The starting design is an antibody Fv that sits across two neighboring surfaces of bacterial pantothenate synthetase. Its heavy chain (HC) lays a loop along a target strand, while its light chain (LC) covers an adjacent helix.

The target: MRMLLNIRIPNEPFNALVRDGTAGQVVGQILEEIKPEAVYFTEQNGRRGAVLVVDIDSASSIPALAEPWFLKFNADCEVRIAMLPEDLMKAGLDKLGAKWK

The starting design: VH: QVQLVESGGGVVRPGRSLRLSCAASGFTFSSYEMNWVRQAPGKGLEWVAYIRAYSGEKYYRDSVKGRFTISRDDSKNTLYLQMNSLRTEDTAVYYCARSNYTPNMIFMRPDDKEVWGLGTTVTVSS VL: DIVMTQSPLSLSVTPGEPASISCRSSQSVSNSFGLSLVDWYLQKPGHSPQLLIYLAMLRESGVPDRFSGSGSGTEYTLKISRVEAEDVGVYYCMQNLEESRTFGQGTKLEIK

The two are predicted to dock like this:
């Protein structure tokens, strides 16, 4: 099951890690460990952020993906299910629309 | 299988033009940033140009600005390099390459790794 | 343009021994997330270049773990923990921070 992990990083302790030159090493260690499908770095509400695309087998896999961001950066993490076009096609929206009209 | 095949190299005189093509297969071409990199005989690597996915924003090394134009046709899975006003110092093997990351985005699946073509030779001589 | 300066330019190594290649940038190559936009390439004799390390420390898929990258600011290092015969070729660092990307001069690695 594909999931989006939305991460918002507060300025501290991240700024301290940038100033001492270690922020990149910490981010890289996390990415090497969790090996997401893709990573998008983006600003979120005036803060540093990222969106990770991950493929998980069960909900029990989520803490391992989020905890490094919690512990290393005191980040906020949001989890969202991501559907592929074929997942949506399998949902049968035409039948659901008929059923609940 | 991901594959990049360059073509259009040849021998031309200074001041002439040449158009290189890079045919891509085995992946979703439109999702990737694409590059031209060159290597003069017996010399090191020299980045020439790149073009971003989606936005199509283009970047060039200073020595080719105004002479070279990178472009892509996502419907044909093809990258191009139009080389005008060729000079002898443009003599090189030209490689096409697919990037696995930009400053803002990283693709980390094994199938998303950076891939290079075998190159096409451009010789500019009188 | 950001200049990337490699040292040494040539290296002879006994098989099984470590190797280290340095790359210095003329200015910082870190982005606003503190990530260092430095890549390492190997060009084996007669072959196209291949990416080994990106973002200073991440190994590309299929690259053996005897290759590692480190560094920050303006100083970057590629290490090979135990050199094998297949590691022969020319190694390049490259910065990917500015619009005009630049390679180092290359380091030729040979087996003694």
């Amino acid at each position: 099951m594909r999931m989006l992990l939305n991460i918002r990083i507060p300025n501290e302790p991240f700024n301290a890690l940038v100033r001492d030159g270690t922020a990149g090493q910490v981010v890289g260690q996390i990415l090497e460990e969790i090996k997401p499908e893709a990573v998008y770095f983006t600003e979120q509400n005036g803060r540093r952020g990222a969106v990770l695309v991950v493929d998980i087998d069960s909900a029990s896999s989520i803490p391992a993906l989020a905890e490094p961001w919690f512990l290393k950066f005191n980040a906020d993490c949001e989890v969202r299910i991501a559907m592929l076009p074929e997942d949506l096609m399998k949902a049968g929206l035409d039948k659901l629309g008929a059923k609940w009209k | 299988q991901v594959q990049l095949v360059e073509s259009g190299g040849g021998v031309v005189r200074p001041g002439r033009s040449l158009r290189l093509s890079c045919a891509a297969s085995g992946f979703t071409f439109s999702s990737y940033e694409m590059n031209w990199v060159r290597q003069a005989p017996g010399k090191g690597l020299e980045w020439v140009a790149y073009i971003r996915a989606y936005s199509g924003e283009k970047y060039y090394r200073d020595s080719v600005k105004g002479r070279f134009t990178i472009s892509r046709d996502d419907s044909k899975n093809t990258l191009y390099l139009q080389m005008n006003s060729l000079r002898t110092e443009d003599t090189a093997v030209y490689y096409c390459a697919r990037s696995n990351y930009t400053p803002n985005m990283i693709f980390m699946r094994p199938d998303d790794k950076e891939v290079w073509g075998l190159g096409t030779t451009v010789t500019v001589s009188s | 343009d950001i200049v990337m300066t490699q040292s040494p330019l040539s290296l002879s190594v006994t098989p099984g021994e470590p190797a280290s290649i340095s790359c210095r940038s003329s200015q910082s190559v870190s982005n606003s997330f503190g990530l260092s936009l430095v890549d390492w390439y190997l060009q084996k004799p007669g072959h196209s270049p291949q990416l080994l390390i990106y973002l200073a420390m991440l190994r590309e898929s299929g690259v053996p773990d005897r290759f590692s990258g480190s560094g920050s600011g303006t100083e970057y290092t590629l290490k090979i923990s135990r050199v094998e015969a297949e590691d022969v070729g020319v190694y390049y660092c490259m910065q990917n921070l500015e619009e005009s990307r630049t390679f180092g001069q290359g380091t030729k690695l040979e087996i003694k």

Numbering runs sequentially along each chain, not by an antibody scheme. Every structure here, and every verdict on whether a mutation strengthens, weakens or maintains binding, is computed rather than measured.

In CDR-H3, HC N104, I106 and M108 make backbone hydrogen bonds with target F41, V39 and E37, respectively. In CDR-L1, LC F33 and L35 gather around target F41. CDR-L2 rests on the helix, where LC R59 forms a salt bridge with target E32.

What does G to A at LC position 34 do? The mutant scores above the starting design and becomes the template, the best design so far and the base for the next mutation. The glycine's backbone hydrogen bond with target G24 gives way to alanine packing against target A23. Elsewhere, HC I106 gains contact with target V39, and HC R109 loses a salt bridge to target E37. A small nonpolar contact may be worth more here than the polar ones surrendered.

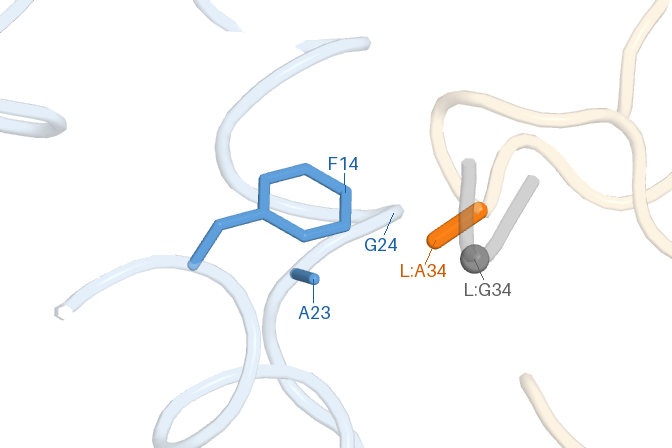
G to A at LC position 34, with the old residue in gray, the new one in orange, and target F14, A23 and G24 in blue. Only one of the repeated predictions is pictured each time, with dashes for its possible hydrogen bonds; the discussion ignores those that don't recur across predictions.

And next door, F to M at LC position 33? This mutant is superior by the score, so the methionine stays. The phenylalanine touches target I9, V27, F41, R48, G49 and A50, whereas methionine settles against I9, F14 and F41. Its flexible chain plausibly fits this hydrophobic cluster better than a rigid ring, despite covering less ground.

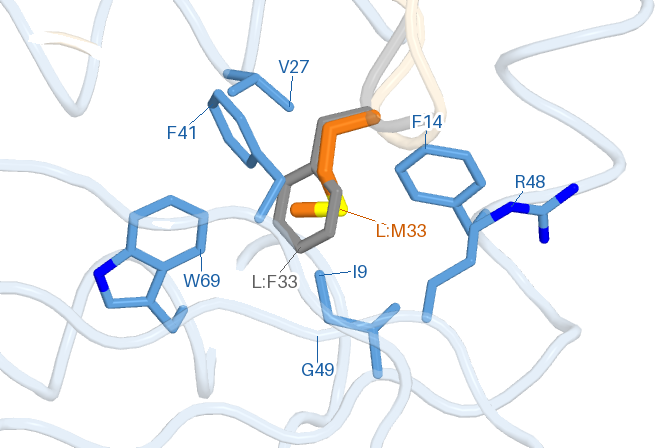
F to M at LC position 33, among target I9, F14, V27, F41 and R48.

How does M to Y at LC position 57 fare, paired with R to N at LC position 59? The pair scores below the template and is dropped. Methionine lies along target Q25, G28 and Q29, while tyrosine shifts to G24 and Q25. LC position 59 only grazes target E32 with either residue, and HC R109 gains a salt bridge to target D55. Poorer coverage of the helix could be the cost, though the two mutations cannot be separated here.

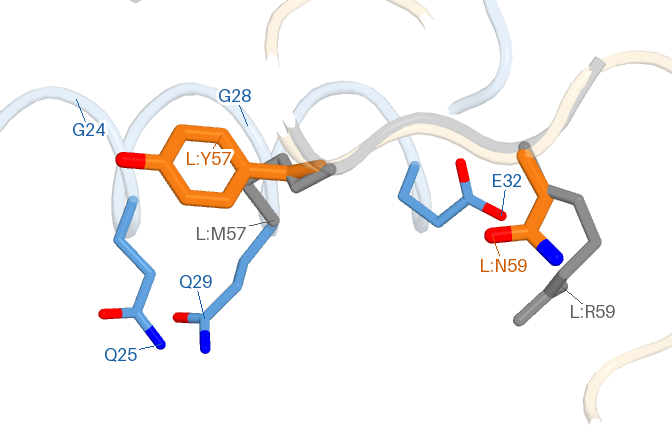
M to Y at LC position 57 and R to N at LC position 59, with target G24, Q25, G28, Q29 and E32.

What about N to Y at HC position 104? It scores far below the template. The asparagine pairs its backbone with target F41 at one end of the paired stretch, and the mutant cannot be placed reliably on the target. A bulky ring may disturb that pairing, but there are no new contacts to confirm it.

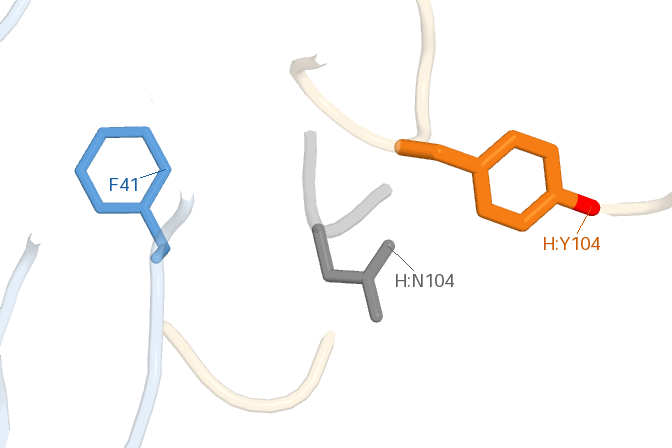
N to Y at HC position 104, beside target F41.

What follows from F to N at HC position 107 together with M to N at LC position 33? The result is far inferior by the score. In the template, HC F107 leans on target A38, and LC M33 on target I9, F14 and F41. The mutant yields no trustworthy bound arrangement. Putting a polar amide into that oily cluster is a likely penalty, although either mutation could contribute.

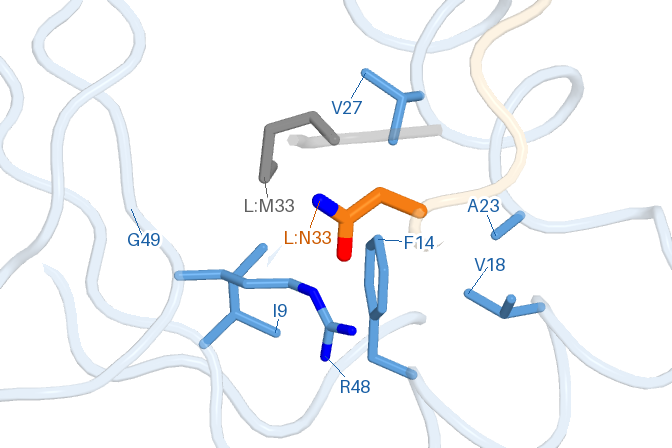
M to N at LC position 33, overlaid on the template's pose near target I9, F14 and V27.

Suppose the mutations are E to S at HC position 57 and F to R at HC position 107? This mutant scores above the template and replaces it, carrying both forward. HC position 57, in CDR-H2, has no lasting target contact before or after. At HC position 107, packing against target A38 is exchanged for a light brush with E37. LC M33 gains target V27 and LC R59 gains a backbone hydrogen bond with target E32, while HC I106 stops packing against target V39. Both mutations make the binder more positive, which may suit this acidic stretch, but neither earns the credit alone.

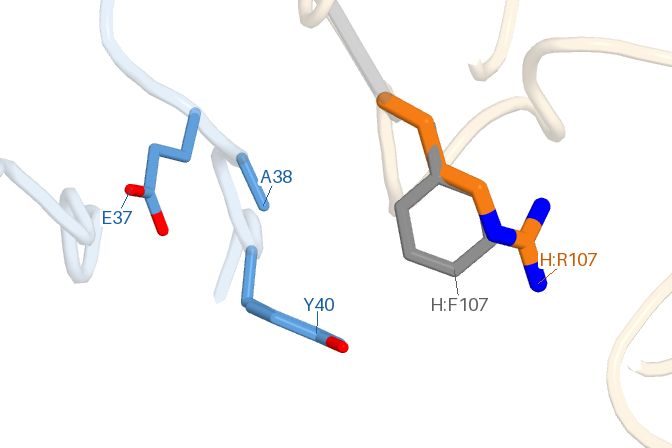
F to R at HC position 107, with target E37, A38 and Y40.

Where do N to G at LC position 31 and R to K at LC position 59 leave things? The score is about level, and the template stands. Glycine gives up the asparagine's faint contact with target F41, which LC S32 now packs against. Lysine keeps the backbone hydrogen bond with target E32 but loses the salt bridge. These changes are either minor or offset one another.

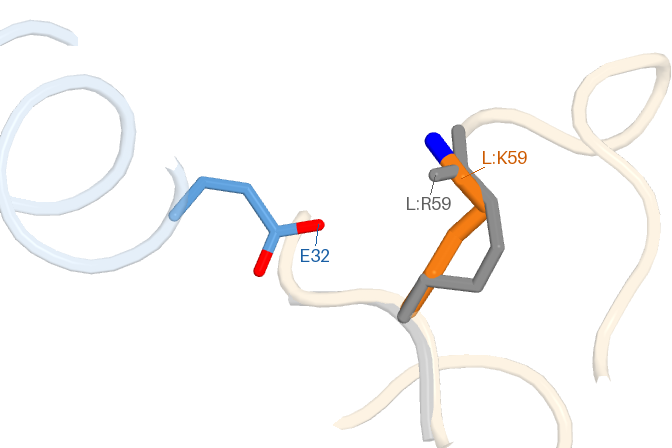
R to K at LC position 59, beside target E32.

What if R to F at HC position 107 is combined with N to F at LC position 31? By the score, this mutant is far inferior. The restored HC phenylalanine only skims target E37, A38 and Y40, where arginine skims E37. The LC phenylalanine loses the touch on target F41 and finds no stable partner. LC S32 picks up target F41, but LC M33 loses target F14. Since earlier templates accommodate HC F107, a disturbed CDR-L1 is a reasonable suspect, though the reversion may share the blame.

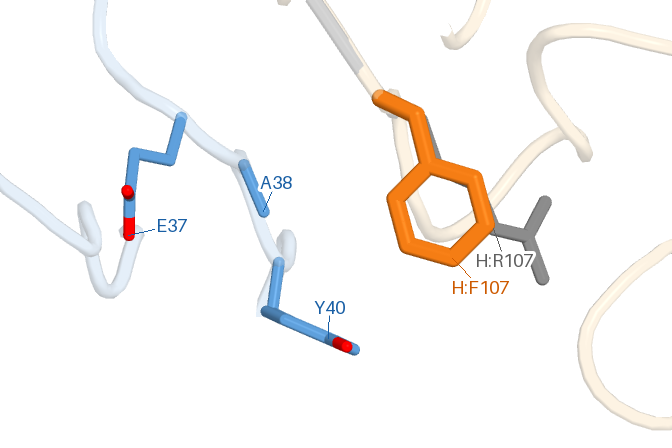
R to F at HC position 107, with target E37, A38 and Y40.

How does the interface take L to D at LC position 58? The mutant scores far below the template. Leucine lies against target G28 and E32, and with aspartate no dependable pose emerges. The likely trouble is twofold: nonpolar cover over the glycine disappears, and a negative charge arrives beside a glutamate.

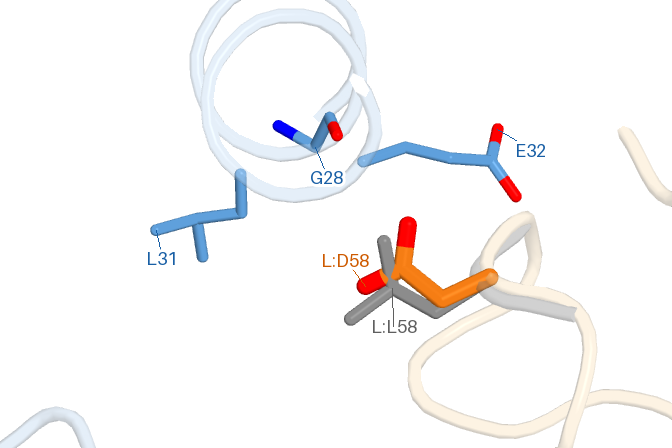
L to D at LC position 58, overlaid on the template's pose near target G28, L31 and E32.

What comes of I to L at HC position 106? The two score about the same, and isoleucine is retained. The backbone hydrogen bond with target V39 survives, while side-chain packing moves from target F41 to V39. LC M33 adds target R48 and G49, and LC R59 loses its backbone hydrogen bond with target E32. A similar hydrophobic residue seems acceptable while the strand pairing holds.

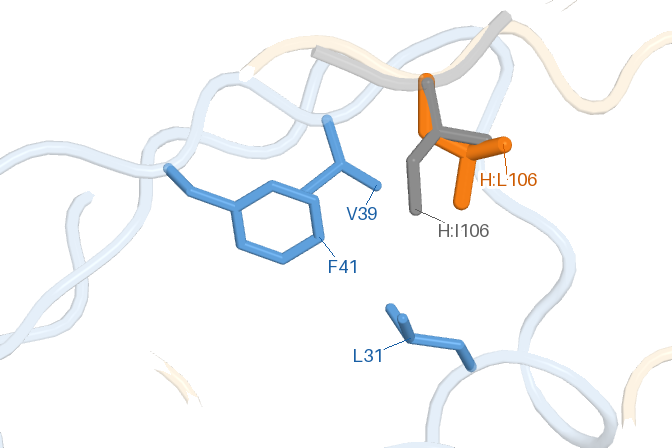
I to L at HC position 106, with target L31, V39 and F41.

And M to E at HC position 105? It is inferior to the template by the score. Methionine rests against target Y40, and glutamate both keeps that contact and adds a hydrogen bond to it. Meanwhile, LC M33 loses target F14. The new bond may not repay the cost of stripping water from a charged group.

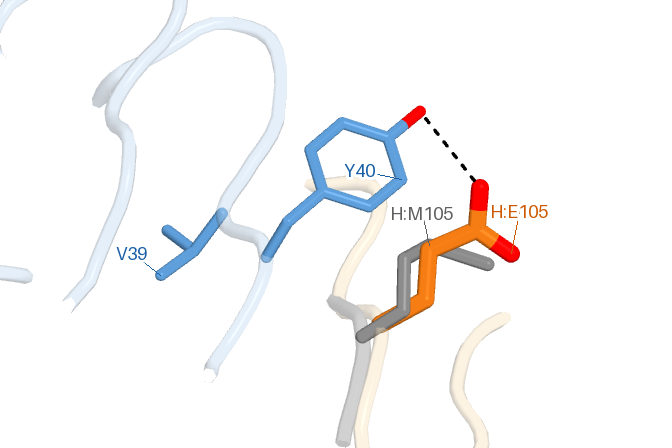
M to E at HC position 105, beside target V39 and Y40.

What happens with A to R at LC position 34? It roughly ties with the template, which keeps its alanine. Both residues touch target F14 and A23, and arginine also reaches V18. However, its charge comes close to target R48, and LC S72 loses a hydrogen bond to the backbone of target G21. Extra packing and these penalties may cancel.

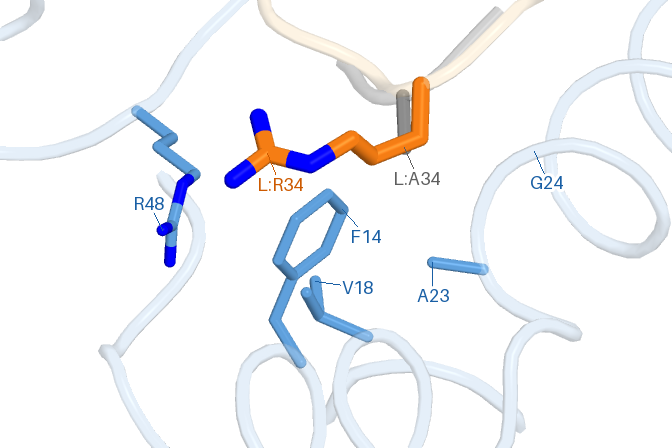
A to R at LC position 34, among target F14, V18, A23 and R48.

How does L to H at LC position 35 compare? It scores far below the template. Leucine meets target G24, V27 and F41, and histidine keeps only V27 and F41. LC M33 also leaves target I9, F14 and V27 and picks up R48. A more polar, flat ring appears to unsettle its neighbor's hydrophobic packing as well as its own.

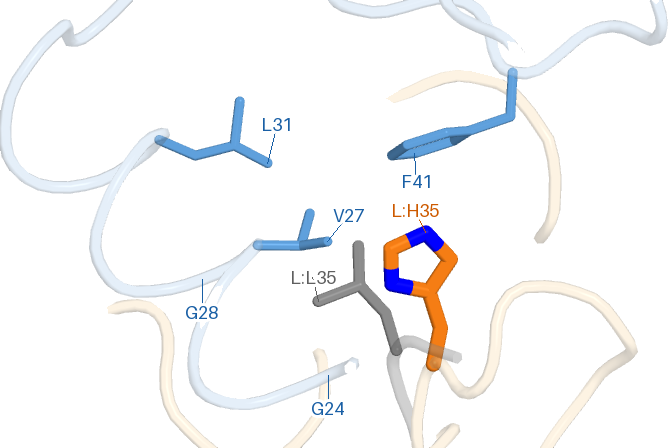
L to H at LC position 35, with target G24, V27, G28, L31 and F41.

What is the effect of R to Q at LC position 59? The score is essentially unchanged, and so is the template. Glutamine makes only glancing contact with target E32, without the arginine's salt bridge or backbone hydrogen bond. Those bonds apparently add little to predicted binding. That fits the lysine result and points toward the tyrosine at LC position 57 in the earlier pair.

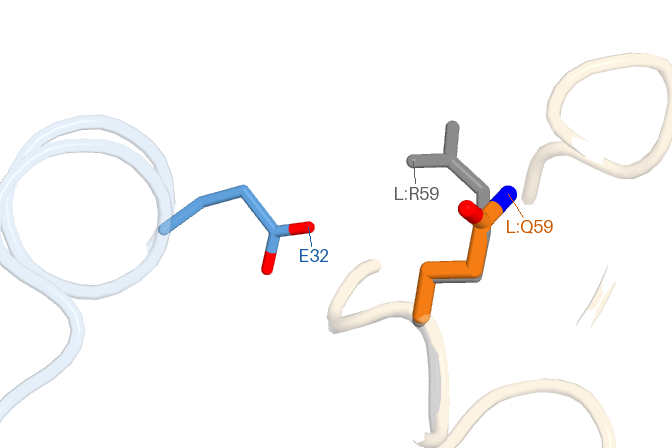
R to Q at LC position 59, beside target E32.

What does N to I at LC position 31 bring? This mutant scores below the template. The asparagine's slight touch on target F41 disappears, and isoleucine makes no consistent contact. Other losses follow: LC M33 from target F14, LC L35 from target G24, and LC S72 from target G21. Given the mutants carrying glycine and phenylalanine here, a bulky hydrophobic residue probably distorts the loop.

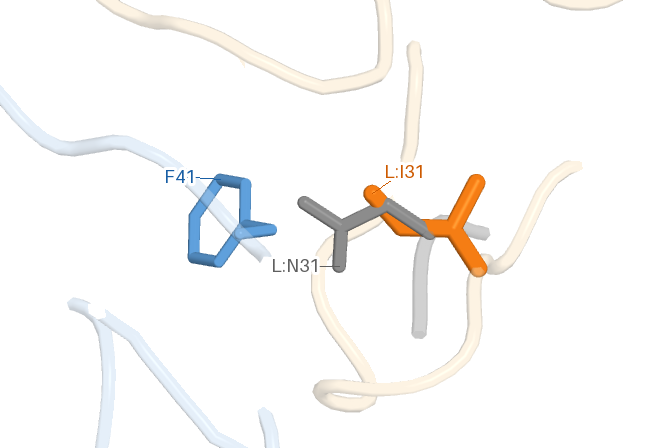
N to I at LC position 31, near target F41.

The best design of the series therefore carries G to A at LC position 34, F to M at LC position 33, E to S at HC position 57 and F to R at HC position 107. It scores far above the start, and its interface is predicted with moderate confidence.

Its sequence: VH: QVQLVESGGGVVRPGRSLRLSCAASGFTFSSYEMNWVRQAPGKGLEWVAYIRAYSGSKYYRDSVKGRFTISRDDSKNTLYLQMNSLRTEDTAVYYCARSNYTPNMIRMRPDDKEVWGLGTTVTVSS VL: DIVMTQSPLSLSVTPGEPASISCRSSQSVSNSMALSLVDWYLQKPGHSPQLLIYLAMLRESGVPDRFSGSGSGTEYTLKISRVEAEDVGVYYCMQNLEESRTFGQGTKLEIK

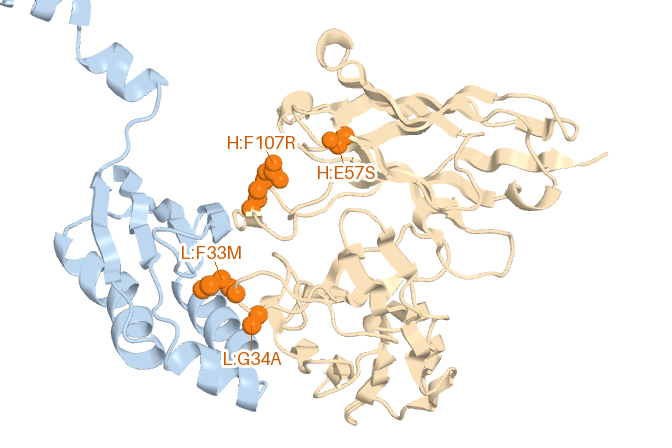
The whole final complex, with the target in pale blue, the binder in pale orange and the side chains that differ from the start as orange spheres.

Against this target, the predictions favor a CDR-H3 whose backbone pairs with the strand from target E37 to F41. That goes with asparagine at HC position 104, methionine at 105 and isoleucine or leucine at 106, alongside the unvaried HC M108. Serine at HC position 57 and arginine at HC position 107 are favored as a pair.

On the LC, they favor nonpolar side chains that fit closely: methionine at 33 and leucine at 35 around target F41, alanine or arginine at 34, and leucine at 58 and probably methionine at 57 along the helix. LC position 59 tolerates other polar residues. The things to avoid are acids at HC 105 and LC 58, tyrosine at HC 104, histidine at LC 35, hydrophobic bulk at LC 31 and, less certainly, a polar residue at LC 33.